Researcher: The site on this Lactiplantibacillus sugar phosphate isomerase/epimerase family protein mixes greasy side chains with acids and amides. How can a minibinder cover the first without burying the second unpartnered?

The target is: MKIGINTAIYESQVQAGATQLECLKTLVTRFDVSAVEVRGEFFKPETRSAELLATTPIQVTIENQPNANGDLATFESDVAWVKSQKLSLGYTFDSGNWYWIDQQPEPAFAALKSAITVFHLKDIKDQTTVMLGQGATDWHSLLGQLSPEIPVFLEYNIAAADLSGQIDLVKQALS

The starting binder is: QTNEEFKQDIIDYIKMKIKKGNKKEQKRLKKLLKRLKKMKNPSAIELFFILLNVFKVLGLFKALDALDDIFFQ

The two are predicted to dock like this:
């Protein structure tokens, strides 16, 4: 079971001068997480390559984005095309992005399930990211169908006081 | 698959995405296509990096800038 957190949750701290490395240390020492996904835009120009190399090996992925190119039929075609080229490139499923293009994560998951290498978990209500359980996504069912080797990253704004509770919800759904 | 076959497959992929793209995407993809066509005997790594830039234009990657520094220094 791999539950991770994307360092996007620390955006305000990084904008205030904290480094991504400092945020990572806080995350792994205070919370029971087995993986961390890093953001390229949080690397400083002078240390960008060094920080990238100092983290765990980073798999590059394509991800269904909340735009026309992230449409299910289009993204499915791109995944198939990448596979035909035998590339070492992963596929990130973001459960929340579908709502911005009038699609639903559940049928999209059914179509893409076998290709997923990374899962980004969000819950959405009225095109607003909300805490898990407060939105329209059947994320408990999606996580129950996910292969156990696939890392699940929480990628939304989570107040420090809520983080343990959100992680525990995901752990219960993956158990 | 040879590097020239891979190059041609990427060319065909870019052309398809140009047909479906908005004006901003079309302009950026045409620049990448021109750059790709000028590459003589490109390595697989060079071709892969062109493809990652195509995905960046399509809005499929947010971390591609960090990867650029690694491969094209």
């Amino acid at each position: 079971m791999k539950i991770g957190i994307n360092t996007a949750i620390y955006e305000s701290q990084v904008q205030a001068g904290a480094t991504q490395l400092e945020c990572l240390k806080t995350l792994v020492t205070r919370f029971d997480v087995s993986a961390v996904e890093v953001r390229g835009e949080f690397f400083k120009p002078e240390t960008r390559s060094a920080e990238l190399l100092a983290t765990t090996p980073i798999q590059v992925t394509i991800e269904n984005q909340p735009n026309a190119n992230g449409d299910l039929a289009t993204f499915e075609s791109d995944v198939a095309w990448v596979k035909s080229q035998k590339l070492s490139l992963g596929y990130t499923f973001d459960s929340g992005n579908w709502y911005w293009i009038d699609q639903q994560p559940e049928p999209a998951f059914a179509a893409l399930k076998s290709a997923i290498t990374v899962f980004h978990l969000k819950d959405i209500k009225d095109q607003t990211t909300v805490m898990l359980g407060q939105g329209a996504t059947d994320w408990h069912s999606l996580l129950g169908q996910l292969s156990p080797e696939i890392p699940v990253f929480l990628e939304y704004n989570i107040a420090a006081a809520d983080l343990s509770g959100q992680i525990d919800l995901v752990k219960q759904a993956l158990s | 698959q040879t590097n020239e076959e891979f190059k041609q497959d990427i060319i065909d992929y870019i052309k398809m995405k140009i047909k479906k793209g908005n004006k901003k995407e079309q302009k950026r993809l045409k620049k990448l296509l021109k750059r790709l066509k000028k590459m003589k005997n490109p390595s697989a790594i060079e071709l892969f990096f062109i493809l990652l830039n195509v995905f960046k234009v399509l809005g499929l990657f947010k971390a591609l800038d960090a990867l650029d520094d690694i491969f094209f220094q």

Modeller: Every structure and outcome I describe is computed, and none is measured at the bench. Mutations are always in the binder, and each variant is compared with the parent sequence, the best so far.

Researcher: Take p.Lys17Glu+p.Phe55Met. Lys17 in helix 1 forms a salt bridge with target Asp78, and Phe55 in helix 3 rests against target Ile62, Val82 and Leu89. Does the variant retain less predicted affinity?

Modeller: Yes, far less, and no reliable pose emerges. Glutamate may repel Asp78 and methionine may fill the hydrophobic patch poorly, but their effects can't be separated.

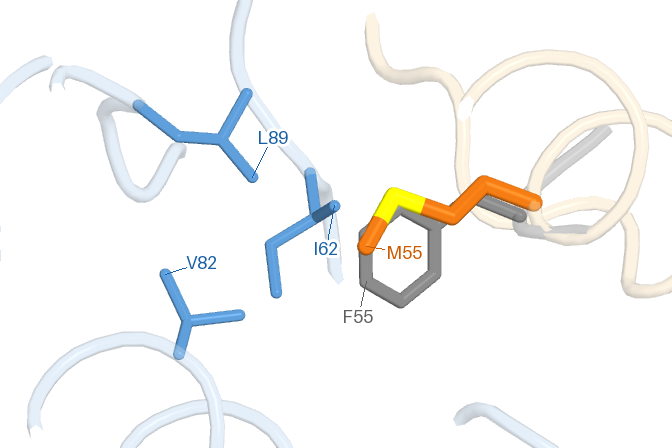
Binder p.Phe55Met, laid onto the earlier pose, by target Ile62, Val82 and Leu89, with the old side chain gray, the new orange and target residues blue. Dashes in these pictures mark polar contacts in a single prediction; the text follows the consensus of the predictions, so the two can differ.

Researcher: Leu51, in helix 3, lies against target Trp81. Is predicted binding lower or higher after p.Leu51Asp?

Modeller: Much lower, with no dependable placement. Burying a charge against the indole ring is probably costly.

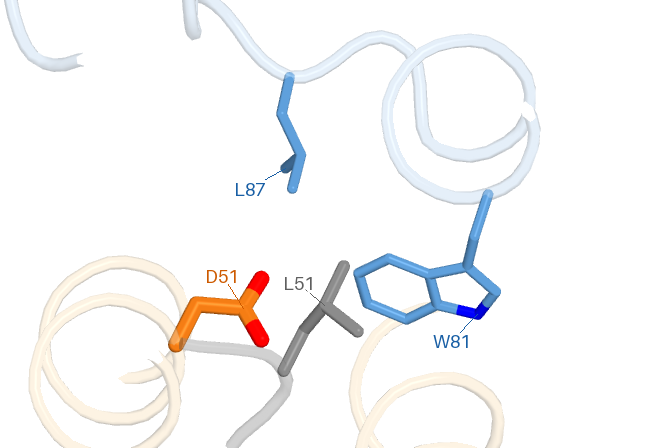
Binder p.Leu51Asp with target Trp81 and Leu87.

Researcher: Ile10 in helix 1 grazes target Trp81, and loop residue Lys62 grazes target Arg39 and Gln65. Does p.Ile10Val+p.Lys62Gly strengthen modelled binding?

Modeller: Yes, and both mutations enter the parent sequence. The pose shifts: Val10 still brushes Trp81, Gly62 skims target Glu63 and Gln65, and binder Phe6 leaves target Gln85. Glycine may free the loop, though neither mutation can claim the credit alone.

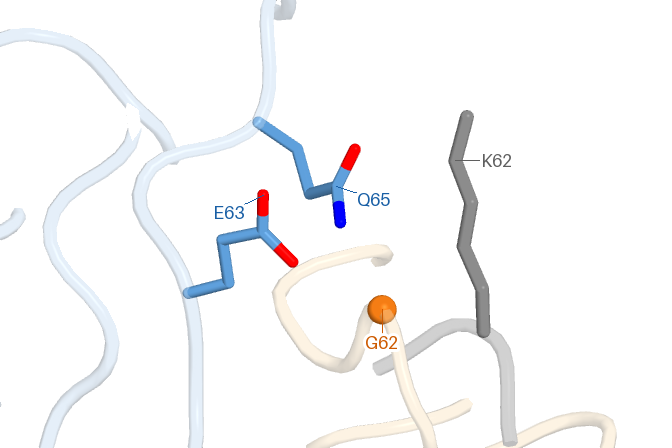
Binder p.Lys62Gly with target Glu63 and Gln65, the old binder laid onto the new pose.

Researcher: Asp9 in helix 1 touches and hydrogen-bonds to target Gln85, while Glu25 in helix 2 hydrogen-bonds to target Asn69. Is p.Asp9Phe+p.Glu25Ala a predicted improvement or regression?

Modeller: A large regression, without a trustworthy pose. Neither new side chain can hydrogen-bond, which may matter at either position.

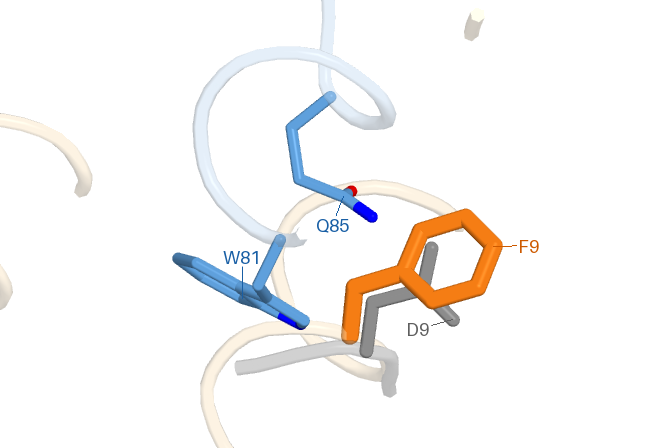
Binder p.Asp9Phe with target Trp81 and Gln85.

Researcher: Asp65, in the binder's strand, has no lasting target contact. Is p.Asp65Leu expected to be a stronger binder?

Modeller: Yes, stronger, and it is carried forward. In a shifted pose, Leu65 nestles against target Glu37, Val118 and Phe153 and pairs its backbone with target Gln59. Binder Leu52 gains contact with target Val60, and binder Ala63 hydrogen-bonds to target Thr61. Leucine likely helps by covering nonpolar surface and removing a negative charge near Glu37.

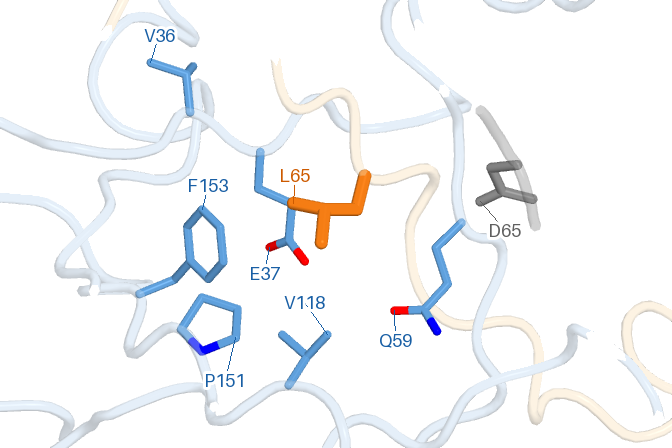
Binder p.Asp65Leu with target Glu37, Gln59, Val118 and Phe153, the old binder laid onto the new pose.

Researcher: The backbone of loop residue Gly59 hydrogen-bonds to target Asn67. Characterise the predicted outcome of p.Gly59Asn.

Modeller: Severely impaired binding. The binder adopts a different pose, where Asn59 touches target Glu37, pairs backbones with target Thr61 and hydrogen-bonds to target Glu63. The original loop arrangement may depend on glycine's small size or flexibility.

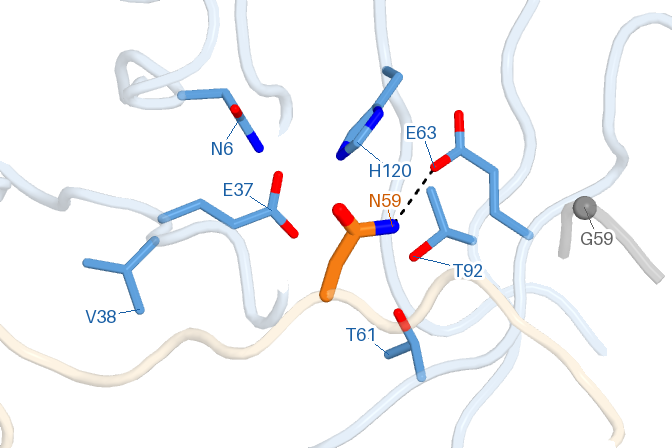
Binder p.Gly59Asn with target Glu37, Thr61 and Glu63, the old binder laid onto the new pose.

Researcher: Leu64, in the strand, pairs backbones with target Val38 and contacts target Ile58 and Val60. Does p.Leu64Val retain less predicted affinity?

Modeller: No, about the same, so the parent sequence stands. Val64 keeps the backbone bond and sits against target Val38, Phe43 and Ile58. It seems to trade one set of hydrophobic neighbours for a comparable one.

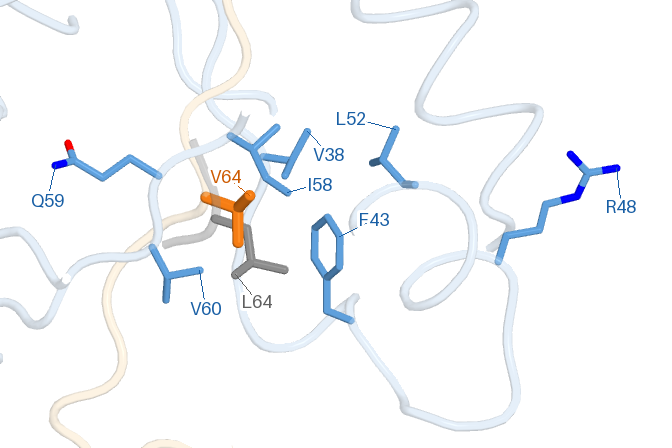
Binder p.Leu64Val with target Val38, Phe43, Ile58 and Val60.

Researcher: Leu52, in helix 3, leans on target Val60. Is modelled binding lower or higher after p.Leu52Phe?

Modeller: Lower. Phe52 still reaches Val60, as binder Phe48 now does, but binder Phe55 loses target Val82. The larger ring may disturb how the helix sits.

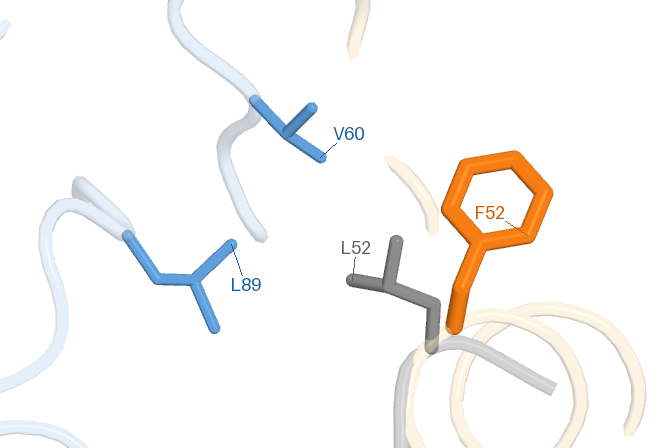
Binder p.Leu52Phe with target Val60 and Leu89.

Researcher: Back to Lys17 and its salt bridge with target Asp78. Does p.Lys17Tyr strengthen predicted binding?

Modeller: No, it weakens it. Tyr17 touches and hydrogen-bonds to Asp78, while binder Leu60 loses target Phe75. Both replacements tried here remove the positive charge, suggesting that Asp78 prefers a cation.

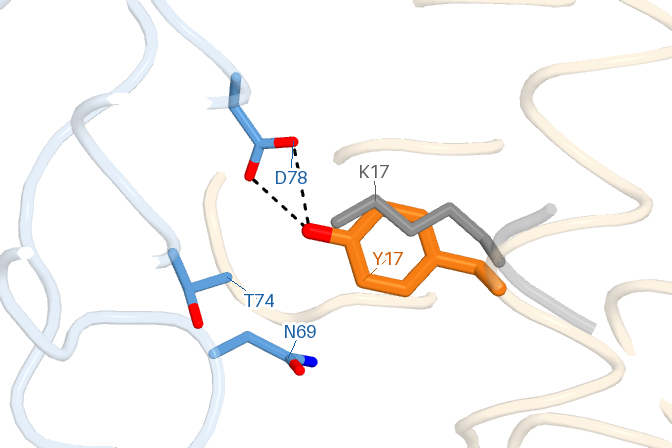
Binder p.Lys17Tyr with target Asn69, Thr74 and Asp78.

Researcher: Ala66, in the strand, only brushes target Val36 and Pro57. Is p.Ala66Val a computed improvement or regression?

Modeller: Neither; it performs on par and isn't kept. Val66 pairs backbones with Val36, as suits valine's liking for strands, but the contacts don't explain why that brings no gain.

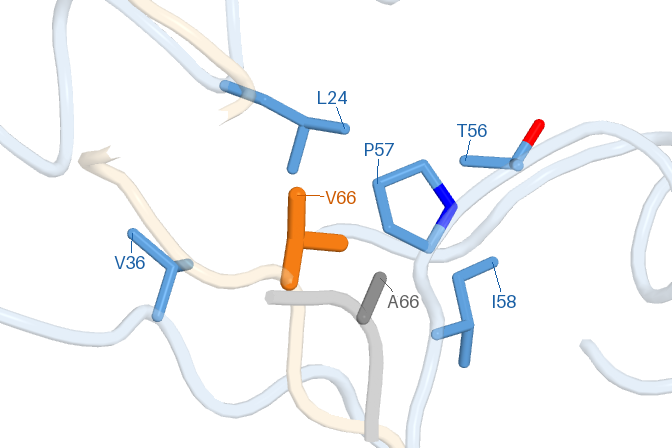
Binder p.Ala66Val with target Val36 and Pro57.

Researcher: In the parent sequence, Asp9 rests against target Gln85. Is p.Asp9Gln predicted to be a stronger binder?

Modeller: No, equivalent, so aspartate stays. Gln9 keeps that contact, though binder Leu65 loses target Glu37. The negative charge appears dispensable here.

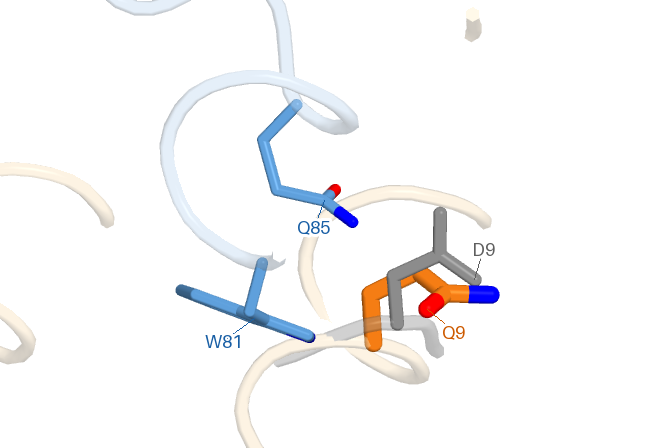
Binder p.Asp9Gln with target Trp81 and Gln85.

Researcher: At that same contact with target Gln85, characterise the modelled outcome of p.Asp9Tyr.

Modeller: Impaired binding. Tyr9 still touches Gln85, so contacts offer no explanation. Together with the earlier phenylalanine variant, it hints that aromatic bulk fits poorly, although that variant also changed Glu25.

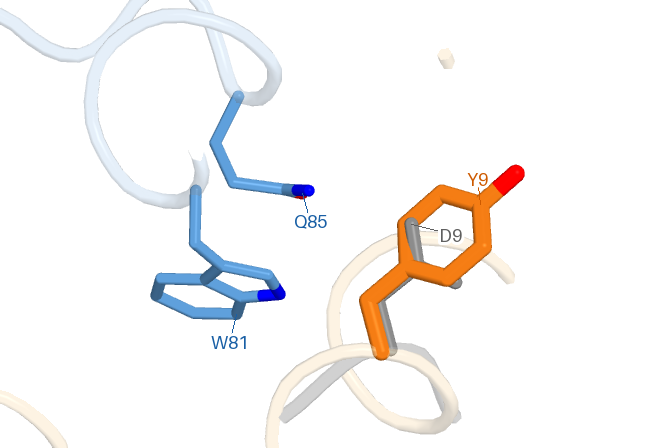
Binder p.Asp9Tyr with target Trp81 and Gln85.

Researcher: Tyr13 in helix 1 hydrogen-bonds to target Asp78 and lies on target Trp81; Glu25 bonds to target Asn69. Does p.Tyr13Arg+p.Glu25Gln retain less predicted affinity?

Modeller: Yes, less. Arg13 keeps Trp81, forms a salt bridge with Asp78 and hydrogen-bonds to target Ser77. Binder Phe55 gains Asp78, and binder Phe71 gains target Leu24. Gln25, however, hardly reaches Asn69. Losing that bond may outweigh the additions, but either mutation could be responsible.

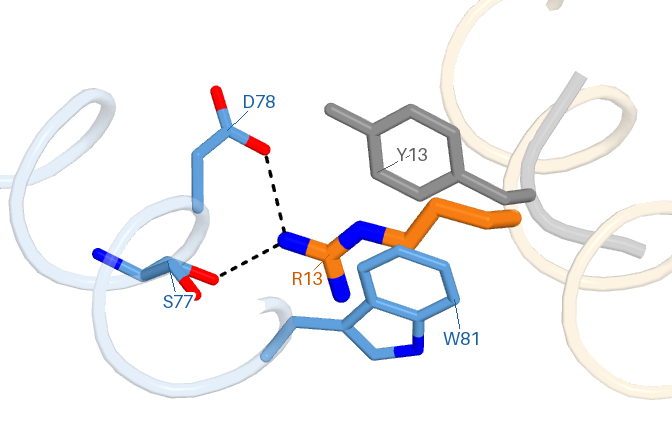
Binder p.Tyr13Arg with target Ser77, Asp78 and Trp81.

Researcher: Now Glu25 alone, with its hydrogen bond to target Asn69. Is predicted binding lower or higher after p.Glu25Tyr?

Modeller: Lower. Tyr25 merely grazes Asn69, and binder Leu58 no longer nestles against it. All three variants lacking Glu25 fare worse, consistent with its carboxylate securing this edge, though only this one isolates the position.

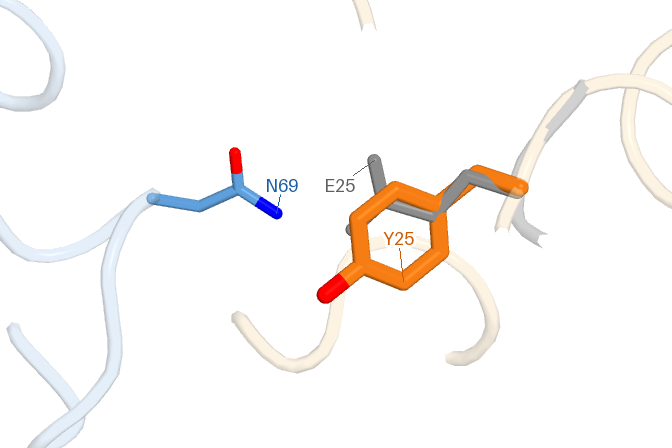
Binder p.Glu25Tyr with target Asn69.

Researcher: Loop residue Phe61 contacts target Val60, and its backbone hydrogen-bonds to target Gln65. Does p.Phe61Met strengthen modelled binding?

Modeller: Yes, and it is kept. Met61 retains the backbone bond but gives up Val60, so the contacts don't account for the gain. A flexible side chain may let the loop settle more easily.

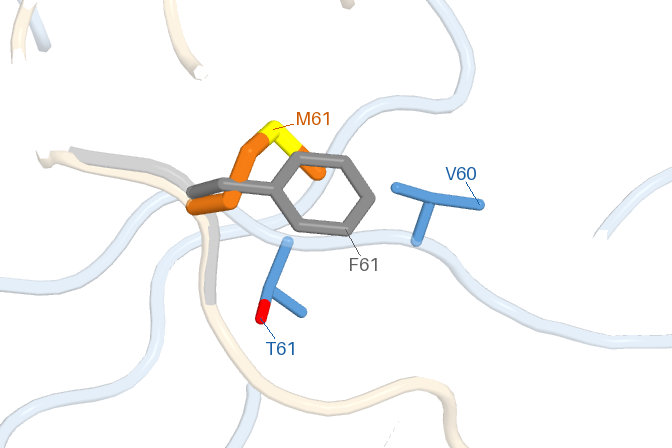
Binder p.Phe61Met with target Val60 and Thr61.

Researcher: Which design comes out best?

Modeller: The one carrying p.Ile10Val+p.Phe61Met+p.Lys62Gly+p.Asp65Leu. It is predicted to bind far better than the start, with a confidently modelled interface.

Its sequence is: QTNEEFKQDVIDYIKMKIKKGNKKEQKRLKKLLKRLKKMKNPSAIELFFILLNVFKVLGLMGALLALDDIFFQ

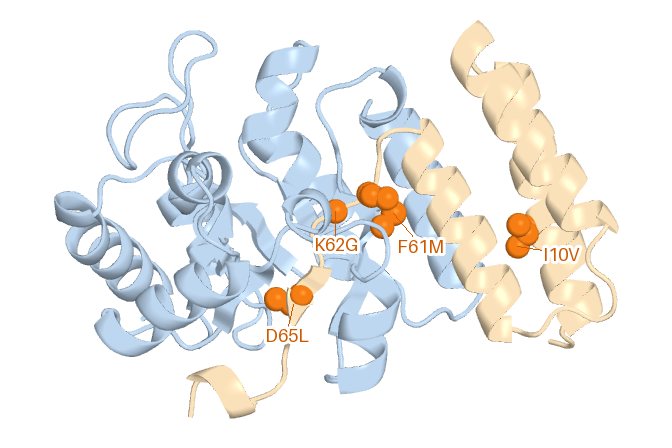
The final complex, target pale blue and binder pale orange, with side chains that differ from the start as orange spheres.

Researcher: What does this target want from a binder?

Modeller: The predictions favor a hydrophobic centre with matched polar edges. Binder Leu51 covers target Trp81, and binder Phe55 covers target Ile62, Val82 and Leu89, though Phe55 is never changed alone. The binder's strand pairs with target Val38 and Gln59, taking leucine or valine at 64 and preferring leucine to aspartate at 65, beside target Phe153. The preceding loop does best with Gly59, Met61 and possibly Gly62.

At the edges, the predictions favor binder Lys17, and perhaps Tyr13, facing target Asp78, binder Glu25 facing target Asn69, and aspartate or glutamine at binder position 9 facing target Gln85. They argue against an acid at binder position 51, asparagine at 59, and aromatic rings at 9, 17, 25 and 52.